A binder to this acyl carrier protein from Actinomycetes faced a mixed chemical problem. The largely helical site set exposed leucine, valine and methionine side chains among aspartates and glutamates, so nonpolar surface had to be covered close to charges that are costly to remove from water. The binder was a nanobody, and each variant was compared with the working design, the best obtained up to that point. All structures and outcomes described here were computed, and none was measured. Residues are numbered sequentially along each chain, not by an antibody convention.

Target sequence: MSPSEILTHLTAILVRVAEVDSAAVTADKSFVEDLDVDSLVLVEAVVVAEDEFGVRISDDDMEHISTVGELVGHIERASSSAAGETGPAEAAGVGAGSAGQA

Starting nanobody: DVQLVESGGGLVQAGGSLRVSCAASGRTRRTAAYGWFRQAPGKEREFVAAIEIIGGITYYADSVKGRFTISRDSAKNTVYLQMNSLKPEDTAVYYCAAAEARAGGKSNDVDGYNYWGQGTQVTVSS

The two are predicted to dock like this:
Amino acid sequence: MSPSEILTHLTAILVRVAEVDSAAVTADKSFVEDLDVDSLVLVEAVVVAEDEFGVRISDDDMEHISTVGELVGHIERASSSAAGETGPAEAAGVGAGSAGQA
Amino acid sequence: DVQLVESGGGLVQAGGSLRVSCAASGRTRRTAAYGWFRQAPGKEREFVAAIEIIGGITYYADSVKGRFTISRDSAKNTVYLQMNSLKPEDTAVYYCAAAEARAGGKSNDVDGYNYWGQGTQVTVSS
């Protein structure tokens, strides 16, 4: 997934879990200071993001996350490494992909 | 579930220092904050200090600001409370606690914490 696709999905999670205004969510925004997200609610949003993106974010990484872009970056790197489910190109290859790349 | 084990309590002279530790284990993935609380005989459990996982933000009760420091070693999953300039009023059982995400509370409020250790006694003699 691209950074912009990750940001779109993460924004939906933040709206759902933390009741933020989707128009306010940009990469440079701080979760607590700019988006006014309750810090305990923010951990829930990160856990939901881990599950929906199929990634894991370590405690060390969490201690250094304060902005949306920082979280997007961690998700992007972790998702690219988990490319075992990445199939062939769009519609043309999906139906024929019986053997998958794994 | 999260298991919390405190250690390092003891007897110390007024003006002295003590560090208590809290080892966290188990399913800590949803833990949003760790806190220290204390309870003196006949009193309600009161907030002492907290550290939040995201951003590493710390909070302190006014009665301990400037004297106590909370910290966390994420590699060891251990939370510390360094207590300096101890007073007889600091005598209490000190509890480590963990708050789950969406626990419905604040990191400085006992009601926001879901998991608790058994406590370690700190006694400050005059």

In the starting model, CDR1 arginines paired with target carboxylates, CDR2 lay against the nonpolar patch around target Val43 and Met62, and CDR3 reached target Leu40 and Glu44.

The first variant, Arg30Asn + Gly56Leu, was disfavored by the calculation. Binder Arg30 had formed a salt bridge with target Glu44, which neutral asparagine cannot reproduce, while Gly56 had only grazed target Glu63. The variant could not be placed reliably, so the lost charge was only a possible cause.

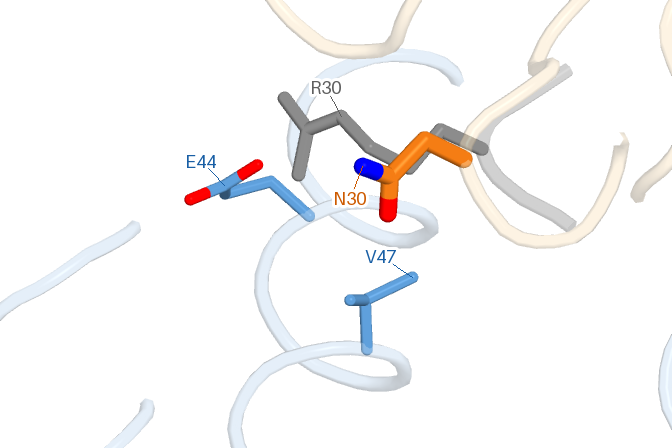
Arg30Asn is shown with the old side chain in gray, the new one in orange, and target Glu44 and Val47 in blue. Dashes in these pictures mark polar contacts in a single prediction; the text goes by what most predictions agree on, which may be fewer bonds.

Arg29Trp + Thr31Ile was predicted to be deleterious. Arg29 had rested on target Val47 and paired with Glu50 and Asp51, whereas Thr31 had scarcely met target Val43. No dependable binding geometry emerged, perhaps because added nonpolar bulk could not make up for the ion pairs.

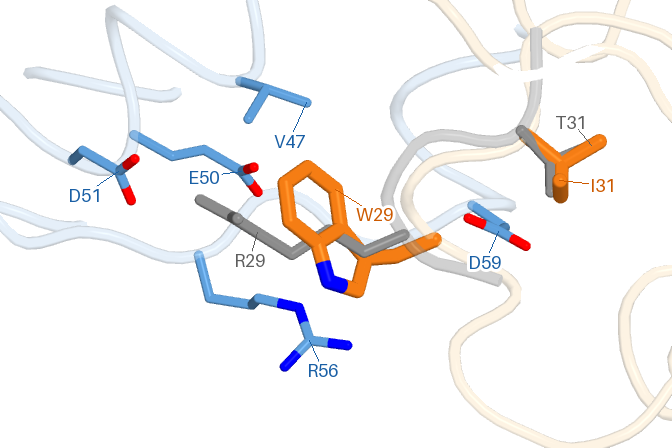
Arg29Trp + Thr31Ile is overlaid on the earlier design's pose, with target Val47, Glu50, Asp51, Arg56 and Asp59.

In CDR3, Arg102Leu + Gly105Trp was computed to be unfavorable. Arg102 had hydrogen-bonded to the target backbone at Val17 and Leu40 and lain against Glu44; Gly105 had brushed target Leu40. The new complex was too uncertain to assign blame to either replacement.

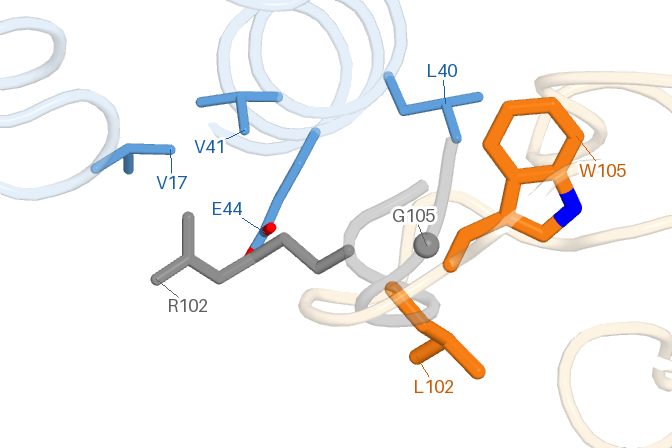
Arg102Leu + Gly105Trp is shown with target Val17, Leu40, Val41 and Glu44.

The calculation on Arg30Met + Gly55Ala disfavored the pair and left its position unresolved. Methionine removed the charge that had paired with target Glu44. Gly55 had made a main-chain hydrogen bond to target Met62, in a geometry that alanine may have restricted.

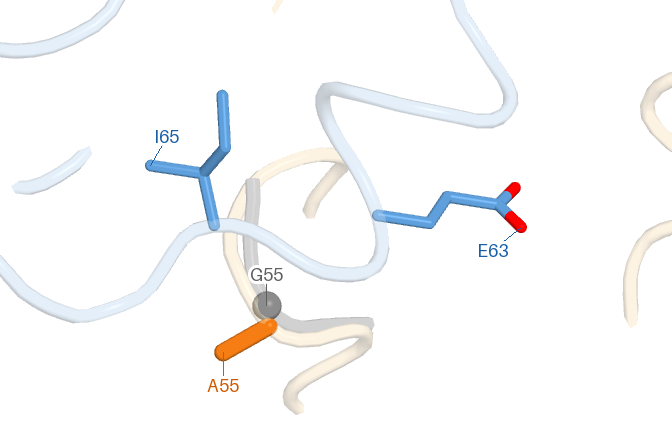
Gly55Ala is superimposed on the earlier design's pose, beside target Glu63 and Ile65.

Gly56Asn + Arg102Lys was predicted to be neutral and was not retained. Asn56 settled against target Glu63, but Lys102 only skimmed target Leu40 and Val41, giving up the arginine's hydrogen bonds. Gains elsewhere, including a salt bridge from binder Arg27 to target Asp59, may have offset that loss.

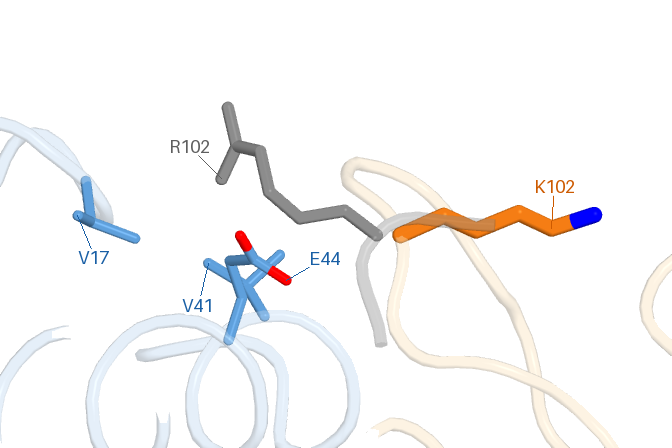
Arg102Lys is shown with target Val17, Val41 and Glu44.

Thr31Met + Ala101Phe was computed to be unfavorable. Thr31 had been peripheral, but Ala101 had sat against target Val43 and Glu44, where a phenyl ring may have been too large. No trustworthy model of the complex was obtained to confirm this.

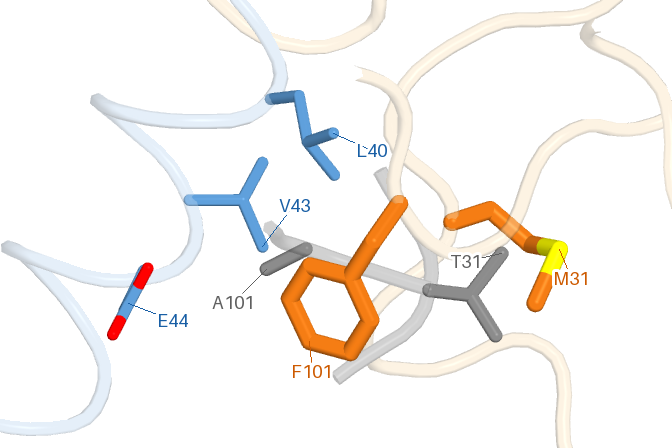
Thr31Met + Ala101Phe is shown with target Leu40, Val43 and Glu44.

Glu52Ile + Ala103Ser was favored by the calculation and became the working design. Position 52 exchanged a hydrogen bond to target Ser39 for packing against it, while position 103 made no persistent contact before or after. Binder Tyr59 and Ser107 gained contacts with target Ser39 and Leu40, respectively, and Arg30 left target Glu44 to take over Glu50 from Arg29. Removing a carboxylate near an acidic surface plausibly helped, although the two replacements were not separated.

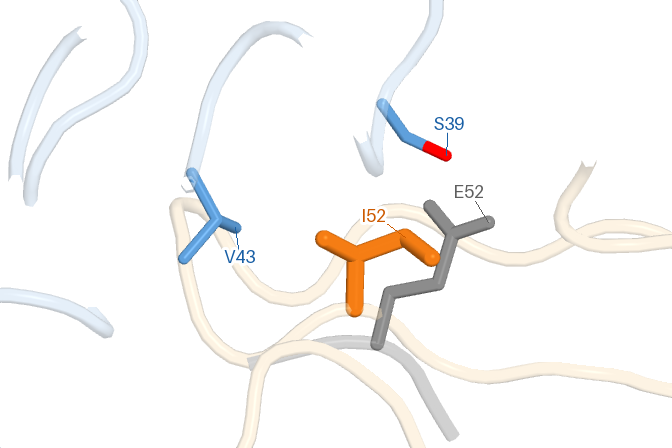
Glu52Ile is shown with target Ser39 and Val43.

Gly105Ala was predicted to be deleterious. Both residues made only glancing contact with target Asp38 and Leu40, so the local contacts offered no explanation. Farther away, binder Arg30 lost target Val47 and Glu50, and Ile53 lost a backbone hydrogen bond to target Glu63, although Arg27 and Arg29 gained salt bridges.

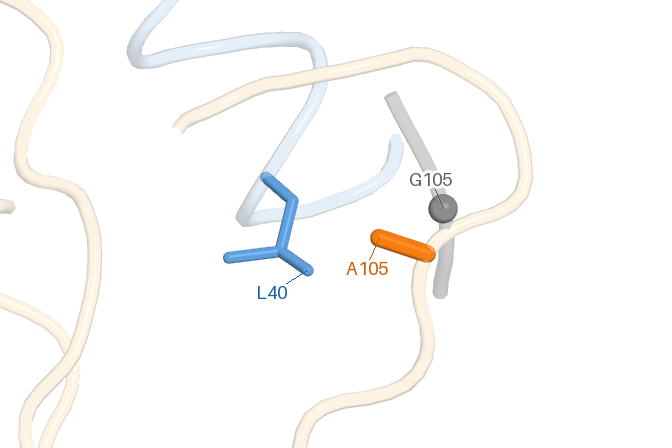
Gly105Ala is shown beside target Leu40.

Ile53Arg was computed to be unfavorable, despite a new salt bridge to target Asp59. The isoleucine's packing against target Val43 and its backbone bond to Glu63 disappeared, as did ion pairs made by binder Arg30 and Arg72. A complementary charge apparently did not repay these losses.

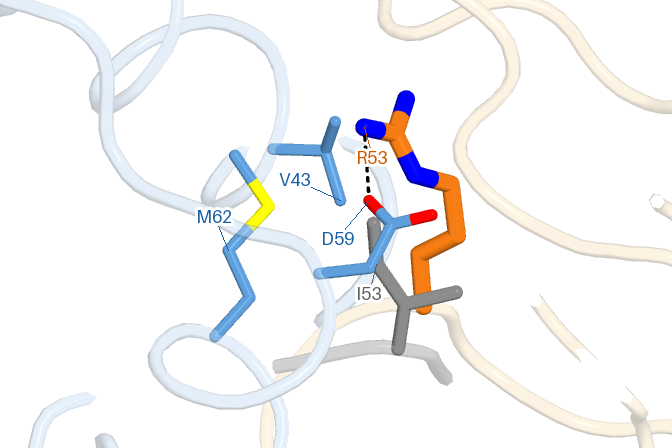
Ile53Arg is shown with target Val43, Asp59 and Met62.

Arg30Asn + Tyr59Phe was strongly disfavored by the calculation, which found no reliable arrangement of the chains. By then Arg30 had lain across target Val47 and Met62, paired with Glu50 and Asp59, and bonded to the target backbone at Ile57. Short, neutral asparagine probably could not do the same, but the hydroxyl removed from binder Tyr59, beside target Ser39, may also have mattered.

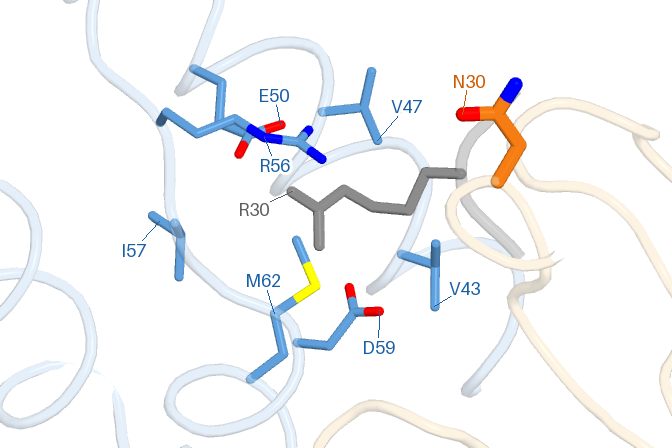
Arg30Asn is shown with target Val43, Val47, Glu50, Arg56, Ile57, Asp59 and Met62.

Within CDR2, Ile52Val + Tyr59Arg was predicted to be deleterious. Valine kept the contact with target Ser39, but arginine hardly reached the serine against which the tyrosine had rested, and binder Ser107 lost its packing with target Leu40. Thinner coverage of this part of the helix was a plausible cause.

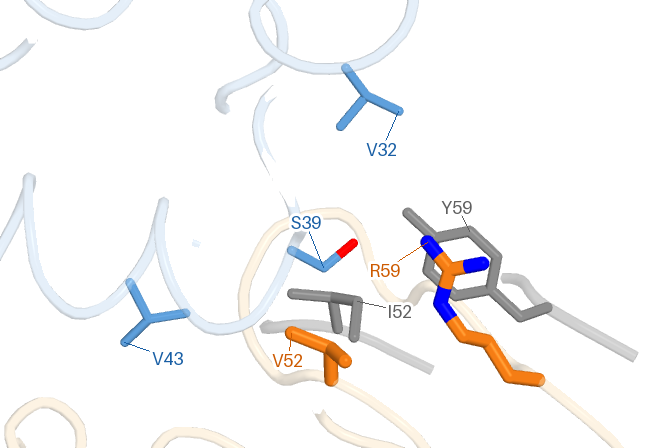
Ile52Val + Tyr59Arg is shown with target Val32, Ser39 and Val43.

Ala99Leu was predicted to be beneficial and was carried forward. Alanine had made no lasting contact, whereas leucine reached target Leu40. This nonpolar pairing appeared to outweigh the loss of packing between binder Ser107 and the same residue.

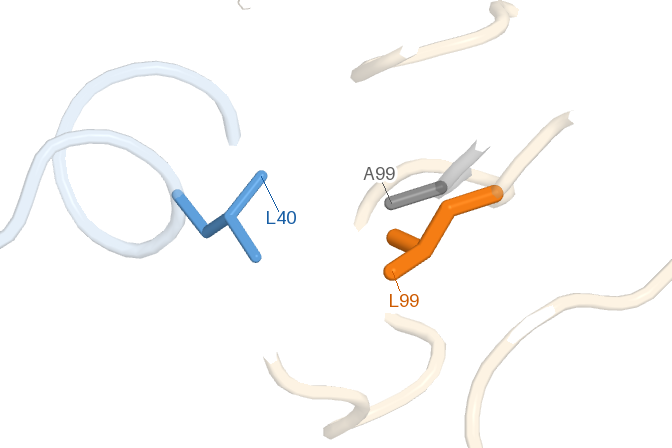
Ala99Leu is shown beside target Leu40.

Ile52Leu was computed to be highly unfavorable. Isoleucine had fitted against target Ser39 and Leu40, yet its isomer yielded no credible docked structure. Because size and hydrophobicity scarcely changed, the position of the side-chain branch was probably important.

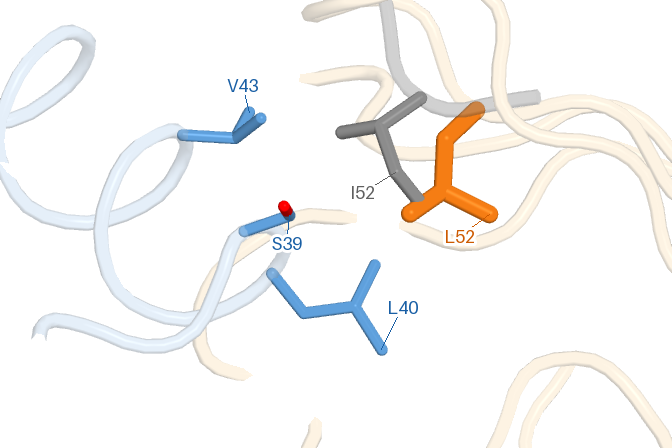
Ile52Leu is shown with target Ser39, Leu40 and Val43.

Ile54Val + Ser107Tyr was favored by the calculation, and both replacements entered the working design. Val54 kept the contacts with target Leu42, Val43, Met62 and Ile65 and added Val46, while Tyr107, like the serine, only grazed target Leu40. The smaller side chain may have seated better in the patch, though its contribution was not isolated.

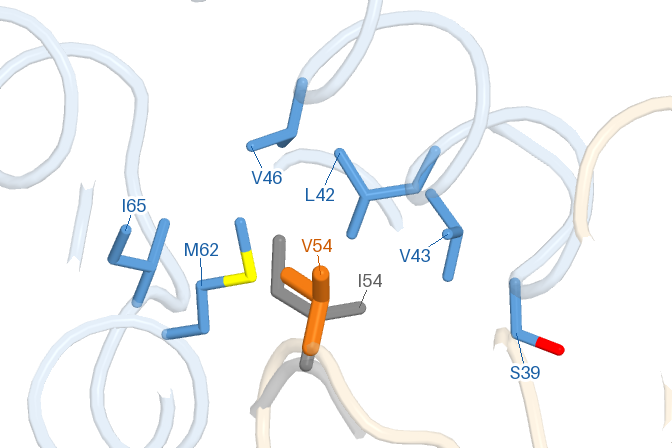
Ile54Val is shown with target Ser39, Leu42, Val43, Val46, Met62 and Ile65.

Leu99Trp was predicted to be severely deleterious. Tryptophan still lay against target Leu40, but binder Arg102 lost its packing with target Glu44. The indole may have displaced the neighboring loop, although the contacts only partly explained so large an effect.

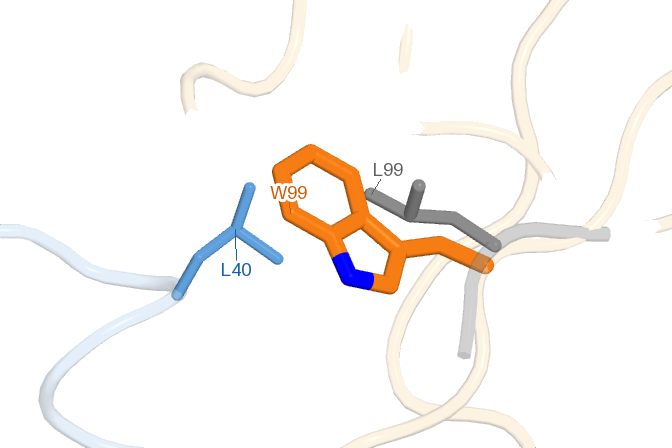
Leu99Trp is shown beside target Leu40.

Ala101Val was computed to be favorable and was kept. The alanine by then only brushed target Val43, whereas valine packed against target Glu44 and Val47. Modest enlargement seemed to fill a space that might not have accommodated the earlier phenylalanine.

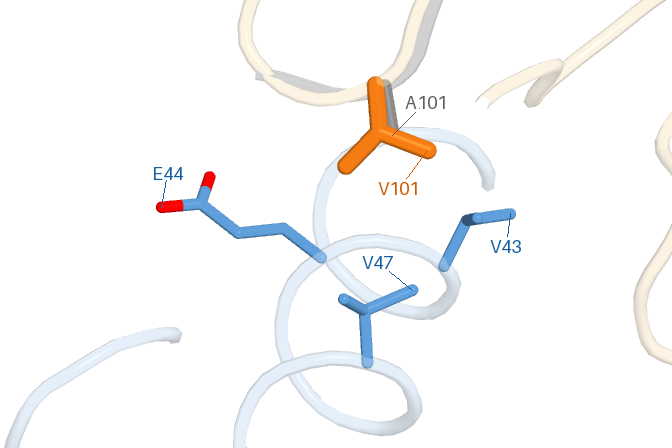
Ala101Val is shown with target Val43, Glu44 and Val47.

Gly55Glu was disfavored by the calculation. Glycine had made backbone hydrogen bonds to target Met62 and Ile65; glutamate kept only the former, while leaning on Ile65 and Ser66. Binder Gly56 also lost its backbone bond to target Glu63, and binder Ile57 its contact with target Ser39, suggesting that the side chain disturbed the loop's close approach.

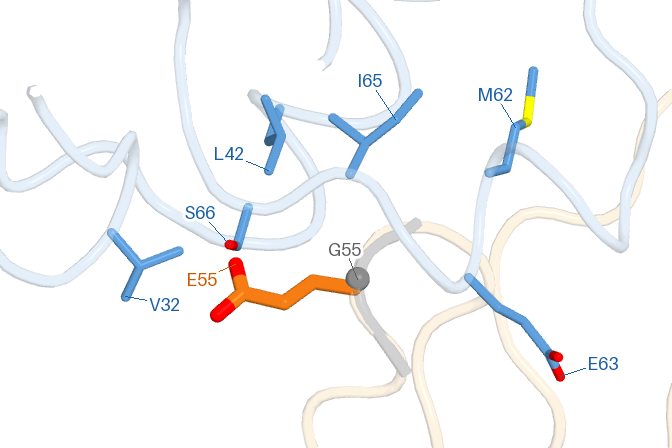
Gly55Glu is shown with target Val32, Leu42, Met62, Glu63, Ile65 and Ser66.

The best design overall carried Glu52Ile + Ile54Val + Ala99Leu + Ala101Val + Ala103Ser + Ser107Tyr. The calculation strongly favored it over the starting nanobody, and its interface was predicted with confidence.

Final sequence: DVQLVESGGGLVQAGGSLRVSCAASGRTRRTAAYGWFRQAPGKEREFVAAIIIVGGITYYADSVKGRFTISRDSAKNTVYLQMNSLKPEDTAVYYCAALEVRSGGKYNDVDGYNYWGQGTQVTVSS

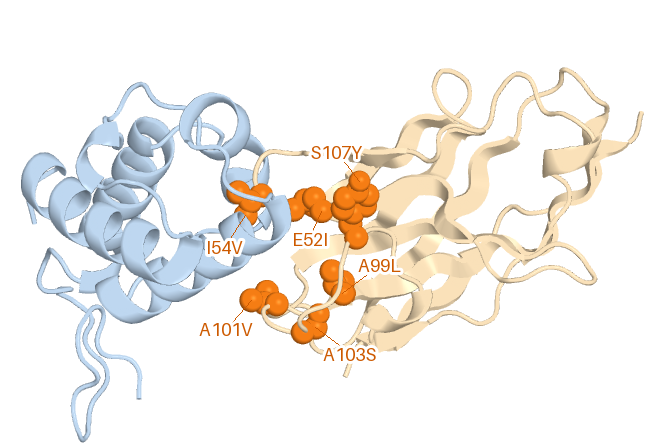
The whole final complex is shown with the target in pale blue, the binder in pale orange, and side chains that differ from the start as orange spheres.

Taken together, the predictions favored closely fitted aliphatic side chains over the target's nonpolar surface. In CDR2, these were β-branched residues: Ile52 against target Ser39 and Leu40, Ile53 against Val43, and Val54 in the patch between Leu42 and Ile65. Binder Gly55 and Gly56 supplied backbone hydrogen bonds, and Tyr59 both covered and hydrogen-bonded to target Ser39. In CDR3, medium-sized residues were preferred, with Leu99 on target Leu40 and Val101 on Glu44 and Val47. Around this core, binder Arg72 and Arg102 paired with target Asp59 and Glu44, respectively. Variants lacking Arg29 or Arg30 were disfavored, although neither residue was replaced alone or kept a salt bridge in the final model. The predictions argued against leucine at binder position 52, arginine at 53, side chains at 55 or 105, and large aromatic rings at 99 and, less certainly, 101.